# A nanobody interface with bacterial acetoacetate–CoA ligase

The target is a sequence from bacterial acetoacetate–CoA ligase, possibly a single domain: MRIGTAEIYRVVEQVSGVIDSLVVCCELKDGGFYMPLFVQLADNMTLNENLIHEIKTELRTKCSPRHIPDEILIISEIPYTLTGKKMEIPVRKVLMGNPVNTAFNIDSMKNPKSIDYFLKLSQKLM

The starting binder is a 118-residue nanobody: EVQLVESGGGLVQPGGSLRLSCAASDYSFSTYIMGWYRQAPGKGREFVAAIFPTGATLYADSVKGRFTISRDNSKNTVYLQMNSLRAEDTAVYYCAALSLLLDLKQYWGQGTQVTVSS

Structure prediction before any mutation:
């Protein structure tokens, strides 16, 4: 099943307080899916229940029920390549259990500090 | 606040098997990375296995091929099937949950004793 991520970004990034986003769709071993949506918020914004509801409602209304993510997660920066593309595949790889240093090539990133969340995750797993 | 309760520990002979369980008290269980760690007397706590919300699994080299981590989200429970047990597997085994939220909060169980002895 293919869901257009560009459709999600157009809707989510128009929500007041959301300045950037990244969605990944992880195929589970049992054939199910896990689709987290990472959001970067404007300064002084929090990811409260009202904002979560607004994001889901906008996705349901402007896209479809299939576009509603399983989880909405906050992150300080969305990782981008030097060519300005969202790094969906490396994030998916980390969520599938691959090491951060094999999923991301820092030399090919526009914003290498954006991996700090994933480094902390790896450190907590040790 | 997540509470984790391990069970299934005990005394087993070398080459034997045990299945550990860890029940979680949180509605968000399916979103956590669940893990097993162990601590032998006089040693630090070491990683054993983890299972991501995606179903991906990680194992310490010392347990690969012998231990299997699994989860049942309908029961908010993670399992560790331990086969071909050895004396060096003797330890207190701890369940851990890692939230993927921004603070990456980690929660720990109280542990269950596994003793492998002839």
């Amino acid at each position: 099943m293919r869901i257009g991520t560009a459709e999600i970004y157009r809707v989510v990034e128009q929500v007041s307080g959301v300045i950037d986003s990244l969605v990944v769709c992880c195929e589970l071993k049992d054939g199910g899916f896990y689709m987290p949506l990472f959001v970067q918020l404007a300064d002084n914004m929090t990811l409260n229940e009202n904002l979560i509801h607004e994001i889901k409602t906008e996705l349901r209304t402007k896209c479809s029920p299939r576009h509603i993510p399983d989880e909405i997660l906050i992150i300080s920066e969305i990782p981008y390549t030097l060519t300005g593309k969202k790094m969906e595949i490396p994030v998916r790889k980390v969520l599938m259990g691959n090491p951060v240093n094999t999923a991301f090539n820092i030399d090919s990133m526009k914003n290498p500090k954006s991996i700090d969340y994933f480094l902390k995750l790896s450190q907590k797993l040790m | 606040e997540v509470q984790l309760v391990e069970s299934g520990g005990g005394l087993v002979q070398p080459g034997g098997s045990l299945r550990l369980s860890c029940a979680a008290s949180d509605y968000s269980f399916s979103t956590y990375i669940m893990g097993w760690y162990r601590q032998a007397p006089g040693k630090g706590r070491e990683f054993v296995a983890a299972i991501f919300p995606t179903g991906a699994t990680l194992y310490a080299d010392s347990v690969k091929g012998r231990f299997t981590i699994s989860r049942d989200n309908s029961k908010n429970t993670v399992y560790l099937q331990m086969n071909s047990l050895r004396a060096e597997d003797t330890a207190v085994y701890y369940c851990a949950a890692l939230s993927l939220l921004l603070d990456l909060k980690q929660y720990w169980g109280q542990g269950t004793q596994v003793t492998v002895s002839s």

Numbering runs sequentially along each chain, without an antibody scheme. All structures and binding effects described here come from computation, not measurement.

The binder's CDR2 loop covers a largely nonpolar target patch formed by Cys26, Tyr34, Leu95, Met96 and Gly97. CDR3 lies between the target's strand residues Leu73 and Ile74 and its C-terminal helix, which presents Tyr117, Lys120, Leu121, Lys124 and Leu125. CDR1 reaches the target's Glu71. Each mutant is made from, and compared with, the best design so far, called the working design.

## CDR2 and the patch around target Leu95

The first mutant changes phenylalanine 52 to leucine, removing a CDR2 ring that rests on the target's Leu95, Gly97 and Leu125. It underperforms in silico. Leucine reaches only Leu95, and the binder's Gln106 loses its hydrogen bond to the target's Lys124 backbone. The broad ring probably bridges surfaces that leucine cannot span.

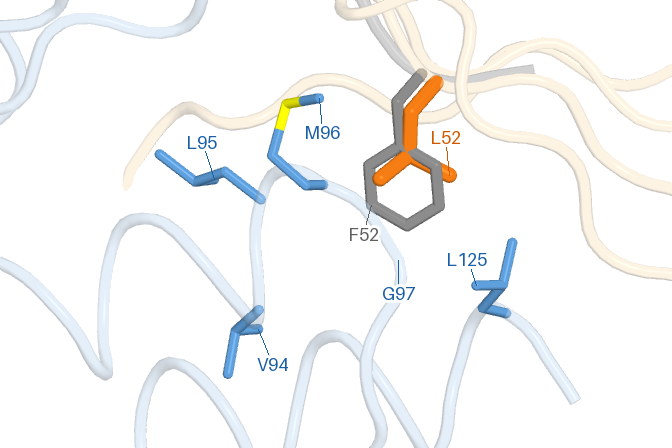
Phenylalanine 52 to leucine near target Leu95, Gly97 and Leu125, with the old side chain gray, the new one orange and target residues blue. Each close-up shows one of several predicted models, with close polar atoms joined by dashes; the text goes by what most predictions agree on, which may be fewer bonds.

Threonine 54 to aspartate is paired with leucine 98 to tyrosine in CDR3. The threonine packs against the target's Cys26, Leu95 and Met96 and hydrogen-bonds to the Leu95 backbone, while the leucine contacts target Lys124 and Leu125. The predicted loss is large, and no reliable binding pose emerges. Burying a charge or crowding the helix could each be responsible.

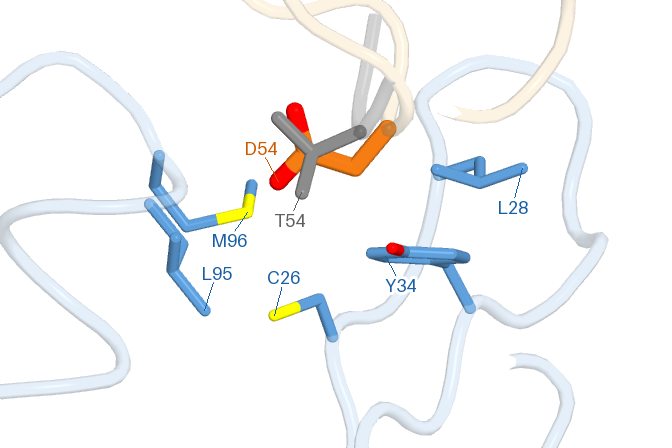
Threonine 54 to aspartate, overlaid on the earlier pose near target Cys26, Leu95 and Met96.

Threonine 54 to tryptophan tests the same contacts alone and is predicted to destabilize the complex. Tryptophan keeps the hydrogen bond and touches the target's Tyr34 and Leu95, but not Cys26 or Met96. The binder's Pro53 and Leu100 also lose contacts, despite gains at its Leu101 and Asp103. The site seems fitted to threonine's compact shape.

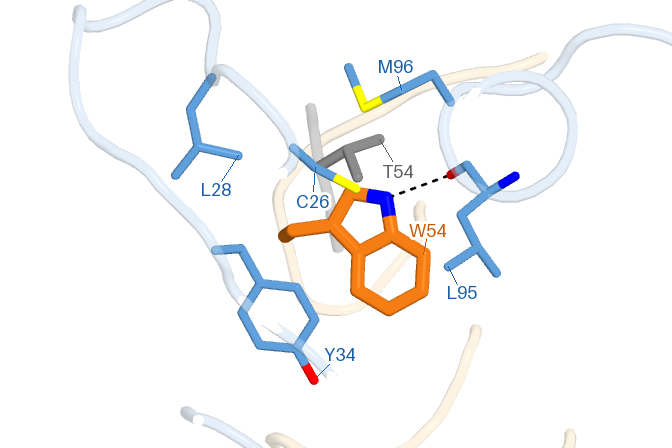
Threonine 54 to tryptophan among target Cys26, Tyr34, Leu95 and Met96.

Phenylalanine 52 to glutamate replaces the ring over target Leu95, Gly97 and Leu125 with an acid. This mutant underperforms severely in silico and cannot be placed with confidence. A carboxylate would likely shed water here without finding a compensating partner.

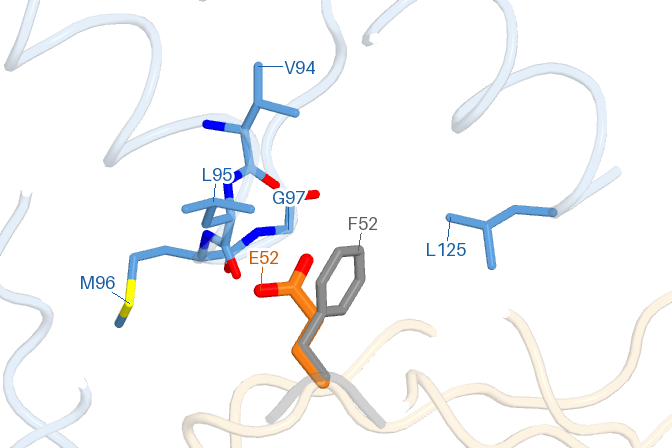
Phenylalanine 52 to glutamate, overlaid on the earlier pose near target Leu95, Gly97 and Leu125.

Leucine 58 to phenylalanine enlarges a CDR2 side chain lying against the target's Gly97. A large predicted loss follows, again with an uncertain pose. Close packing on this loop may depend on leucine's particular shape.

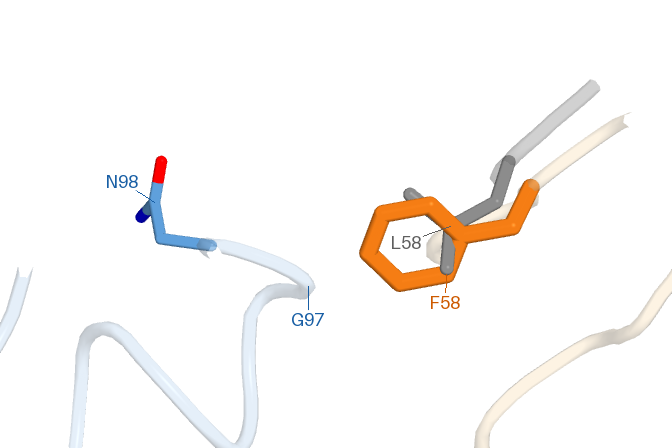
Leucine 58 to phenylalanine beside target Gly97 and Asn98.

## CDR3, CDR1 and the target's strands and terminal helix

Leucine 102 to valine shortens the CDR3 residue touching the target's Ile74. Predicted binding is essentially unchanged, and the edit is not kept. Valine still meets Ile74, so a smaller nonpolar group appears sufficient.

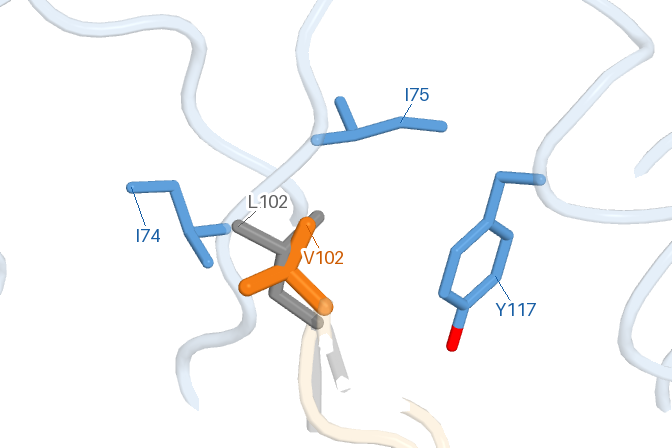
Leucine 102 to valine near target Ile74, Ile75 and Tyr117.

Serine 30 to glycine removes a CDR1 side chain with no consistent target contact. The mutant outperforms the start in silico and becomes the working design. The Gly30 backbone now hydrogen-bonds to the target's Tyr34, perhaps because glycine allows conformations that are unfavorable for serine.

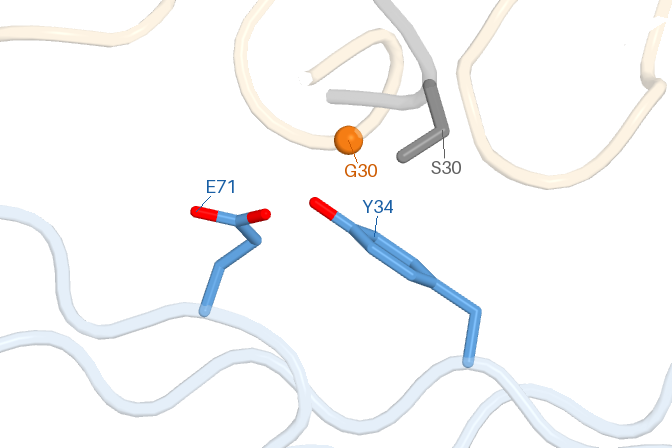
Serine 30 to glycine near target Tyr34 and Glu71, with the old binder overlaid on the new pose.

Leucine 98 to valine shortens a side chain that now contacts the target's Leu121, Lys124 and Leu125. The result is a predicted loss. Valine retains only Lys124, and the Gly30 hydrogen bond disappears, although other binder residues add packing. Leucine's length and shape probably suit the nonpolar face of this helix.

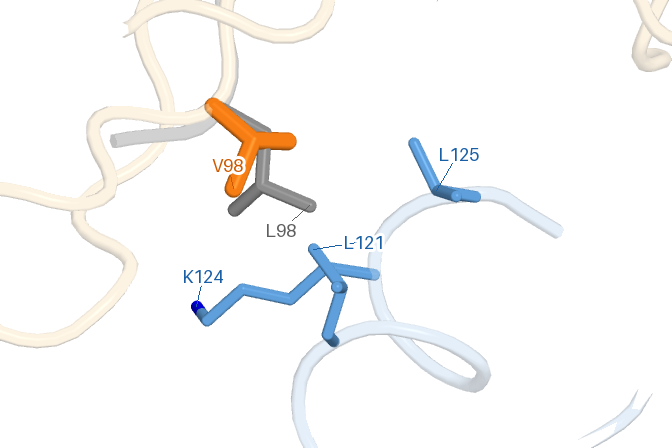
Leucine 98 to valine against target Leu121, Lys124 and Leu125.

The next mutant combines threonine 54 to glycine with leucine 102 to arginine. Here the threonine touches target Cys26, Tyr34, Leu95 and Met96, and the leucine touches Ile74 and Ile75. The pair is predicted to destabilize the complex strongly. Glycine only grazes the target and loses the bond to Leu95, while arginine finds no lasting partner. Both edits remove packing, so either could contribute.

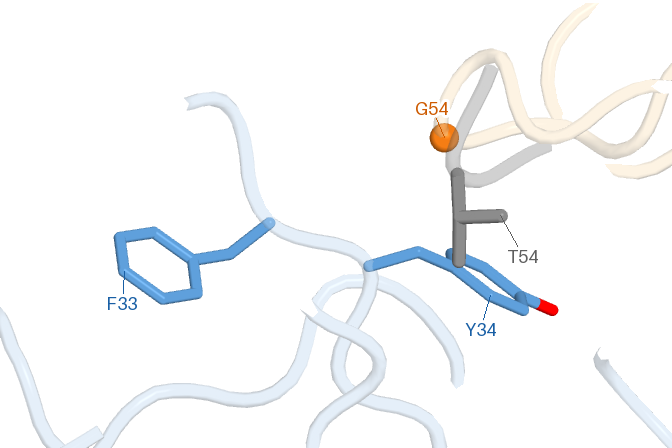
Threonine 54 to glycine near target Phe33 and Tyr34, with the old binder overlaid on the new pose.

Aspartate 103 to asparagine neutralizes a CDR3 residue that only brushes the target's Lys124. It underperforms in silico. The Asn103 backbone gains a hydrogen bond to target Lys120, while the Gly30 bond is lost. These contacts do not clearly explain the result.

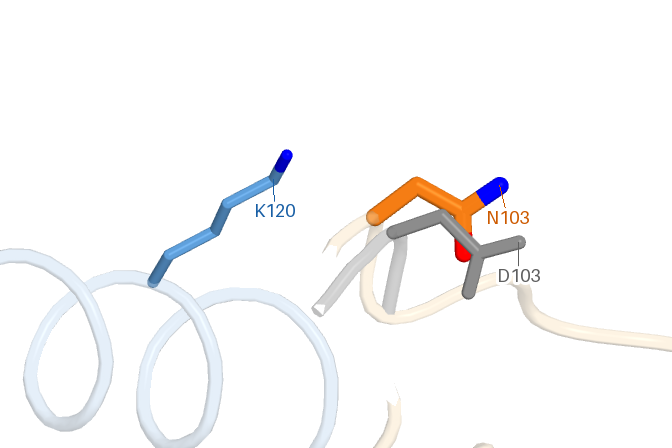
Aspartate 103 to asparagine beside target Lys120.

Leucine 101 to arginine accompanies aspartate 103 to glutamine. The leucine lightly touches target Leu73, Ile74 and Tyr117, and the aspartate skims Lys124. Together the edits give a predicted gain and enter the working design. Arg101 forms a salt bridge with the target's Glu49 and packs on Glu71 and Leu73, whereas Gln103 just reaches Ile74. The binder's Ile33 and Phe47 gain contact with target Leu125, though the Gly30 bond lapses. Arginine plausibly suits this acidic edge, but neither edit is tested alone.

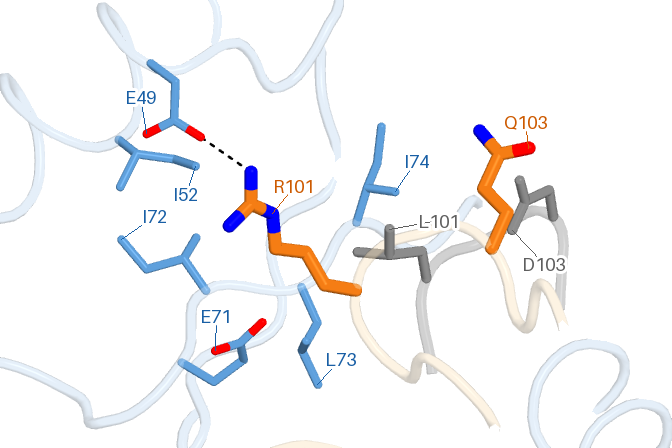
Leucine 101 to arginine and aspartate 103 to glutamine near target Glu49, Glu71, Leu73 and Ile74.

## CDR2 and contacts across the wider interface

Threonine 54 to asparagine comes with leucine 58 to valine. In the working design, the threonine packs on target Cys26, Tyr34 and Met96 and bonds to the Leu95 backbone, while the leucine touches Gly97 and Leu125. The predicted loss is large. Asparagine keeps only Met96, valine makes no regular contact, and the binder's Pro53 and Ala56 lose their packing. The edits together appear to unseat CDR2.

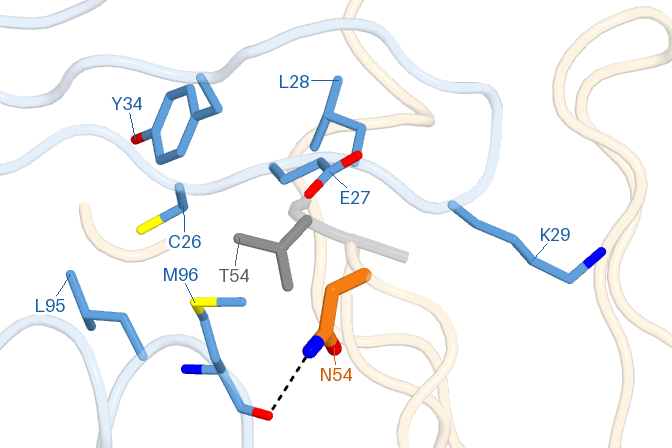
Threonine 54 to asparagine near target Cys26, Tyr34, Leu95 and Met96.

Proline 53 to tyrosine alters the CDR2 residue resting on the target's Tyr34. It is predicted to destabilize the complex substantially. The new ring touches target Tyr34 and Leu95, but the binder's Thr54 hydrogen bond and Arg101 salt bridge both disappear. Proline may hold the loop in a shape that positions Thr54.

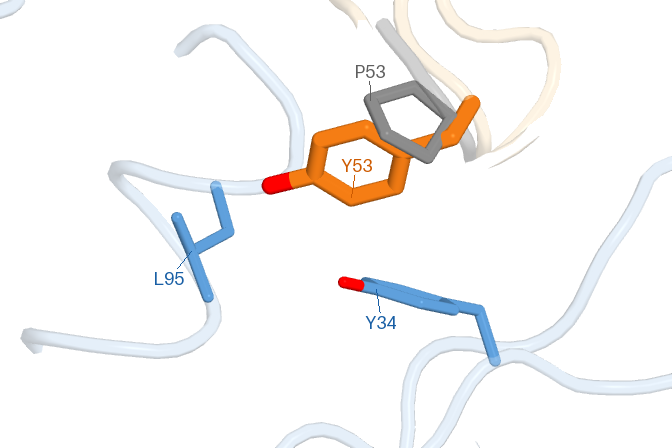
Proline 53 to tyrosine beside target Tyr34 and Leu95.

Phenylalanine 52 to lysine and arginine 101 to isoleucine replace the ring on target Leu95, Gly97 and Leu125 and the salt bridge to Glu49. This mutant underperforms by a wide margin in silico, with no dependable pose. The result fits a nonpolar preference at position 52, though the second edit may share responsibility.

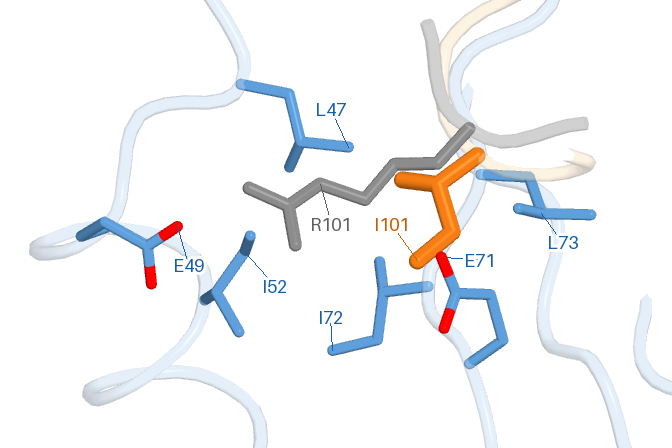
Arginine 101 to isoleucine, overlaid on the earlier pose near target Glu49, Glu71 and Leu73.

Threonine 54 to isoleucine removes the hydroxyl from the residue bonded to target Leu95. It is paired with glutamine 106 to arginine, at a CDR3 position that grazes target Lys124. A large predicted loss results. Isoleucine shifts toward the target's Leu28, Gly32, Phe33 and Tyr34 and lacks the Leu95 bond. Arg106 packs on target Lys124 and bonds to its backbone, but the Arg101 salt bridge is lost. Displacement of CDR2 is a plausible cause, though the edits cannot be separated.

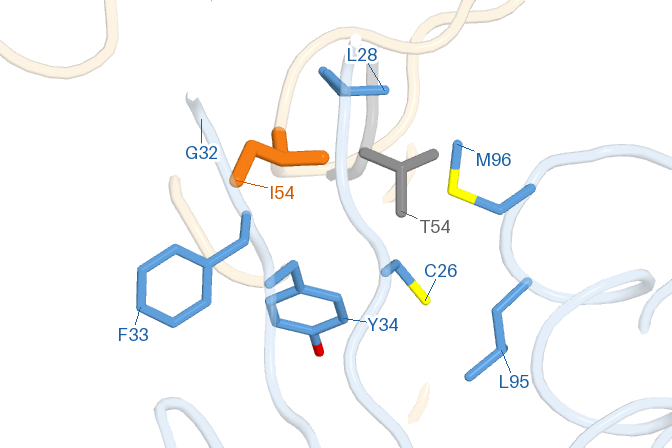
Threonine 54 to isoleucine near target Leu28, Gly32, Phe33 and Tyr34.

Threonine 31 to valine in CDR1 is combined with glutamine 103 to threonine. The original residues respectively pack on the target's Glu71 and skim its Ile74. The mutant outperforms the working design in silico, and both edits are kept. Val31 still packs on Glu71, and Thr103 brushes target Lys124. Hydrogen bonds appear from the binder's Ser28 to target Glu71 and from Gly30 to target Tyr34. Better seating of CDR1 may explain the gain, without establishing which edit produces it.

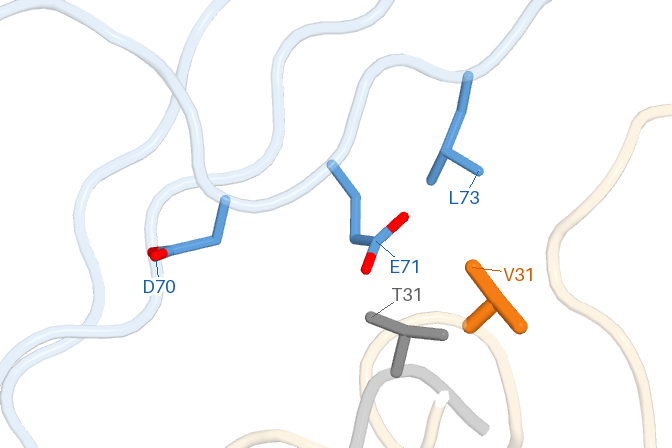
Threonine 31 to valine near target Asp70, Glu71 and Leu73.

## What the predictions favor

The best design carries Gly30, Val31, Arg101 and Thr103 and far outperforms the start in silico: EVQLVESGGGLVQPGGSLRLSCAASDYSFGVYIMGWYRQAPGKGREFVAAIFPTGATLYADSVKGRFTISRDNSKNTVYLQMNSLRAEDTAVYYCAALSLRLTLKQYWGQGTQVTVSS

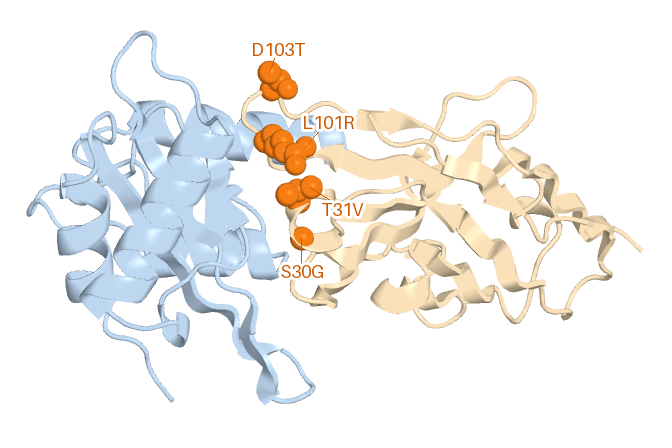
The final complex, with the target pale blue, the binder pale orange and side chains that differ from the start as orange spheres.

The predictions favor a closely fitted CDR2. The binder needs an aromatic ring at 52 spanning target Leu95 and Leu125, proline at 53 against target Tyr34, and leucine at 58 over target Gly97. At 54 they favor threonine, which combines compact packing with a hydrogen bond to the target's Leu95 backbone.

In CDR3, Leu98, Leu100 and Leu104 cover the target's terminal helix around Leu121, although only position 98 is varied. Position 102 accepts leucine or valine against target Ile74. The framework's Tyr37 and CDR3's Gln106 add hydrogen bonds to the target backbone at Leu125 and Lys124.

The predicted gains arise at the edges, with glycine at 30 and with paired edits that bring in Val31, Arg101 and Thr103. The Arg101 salt bridge is not among the final model's steady contacts, so its role remains uncertain. The predictions argue against charge at 52, bulkier side chains at 53, 54 or 58, and shortening Leu98.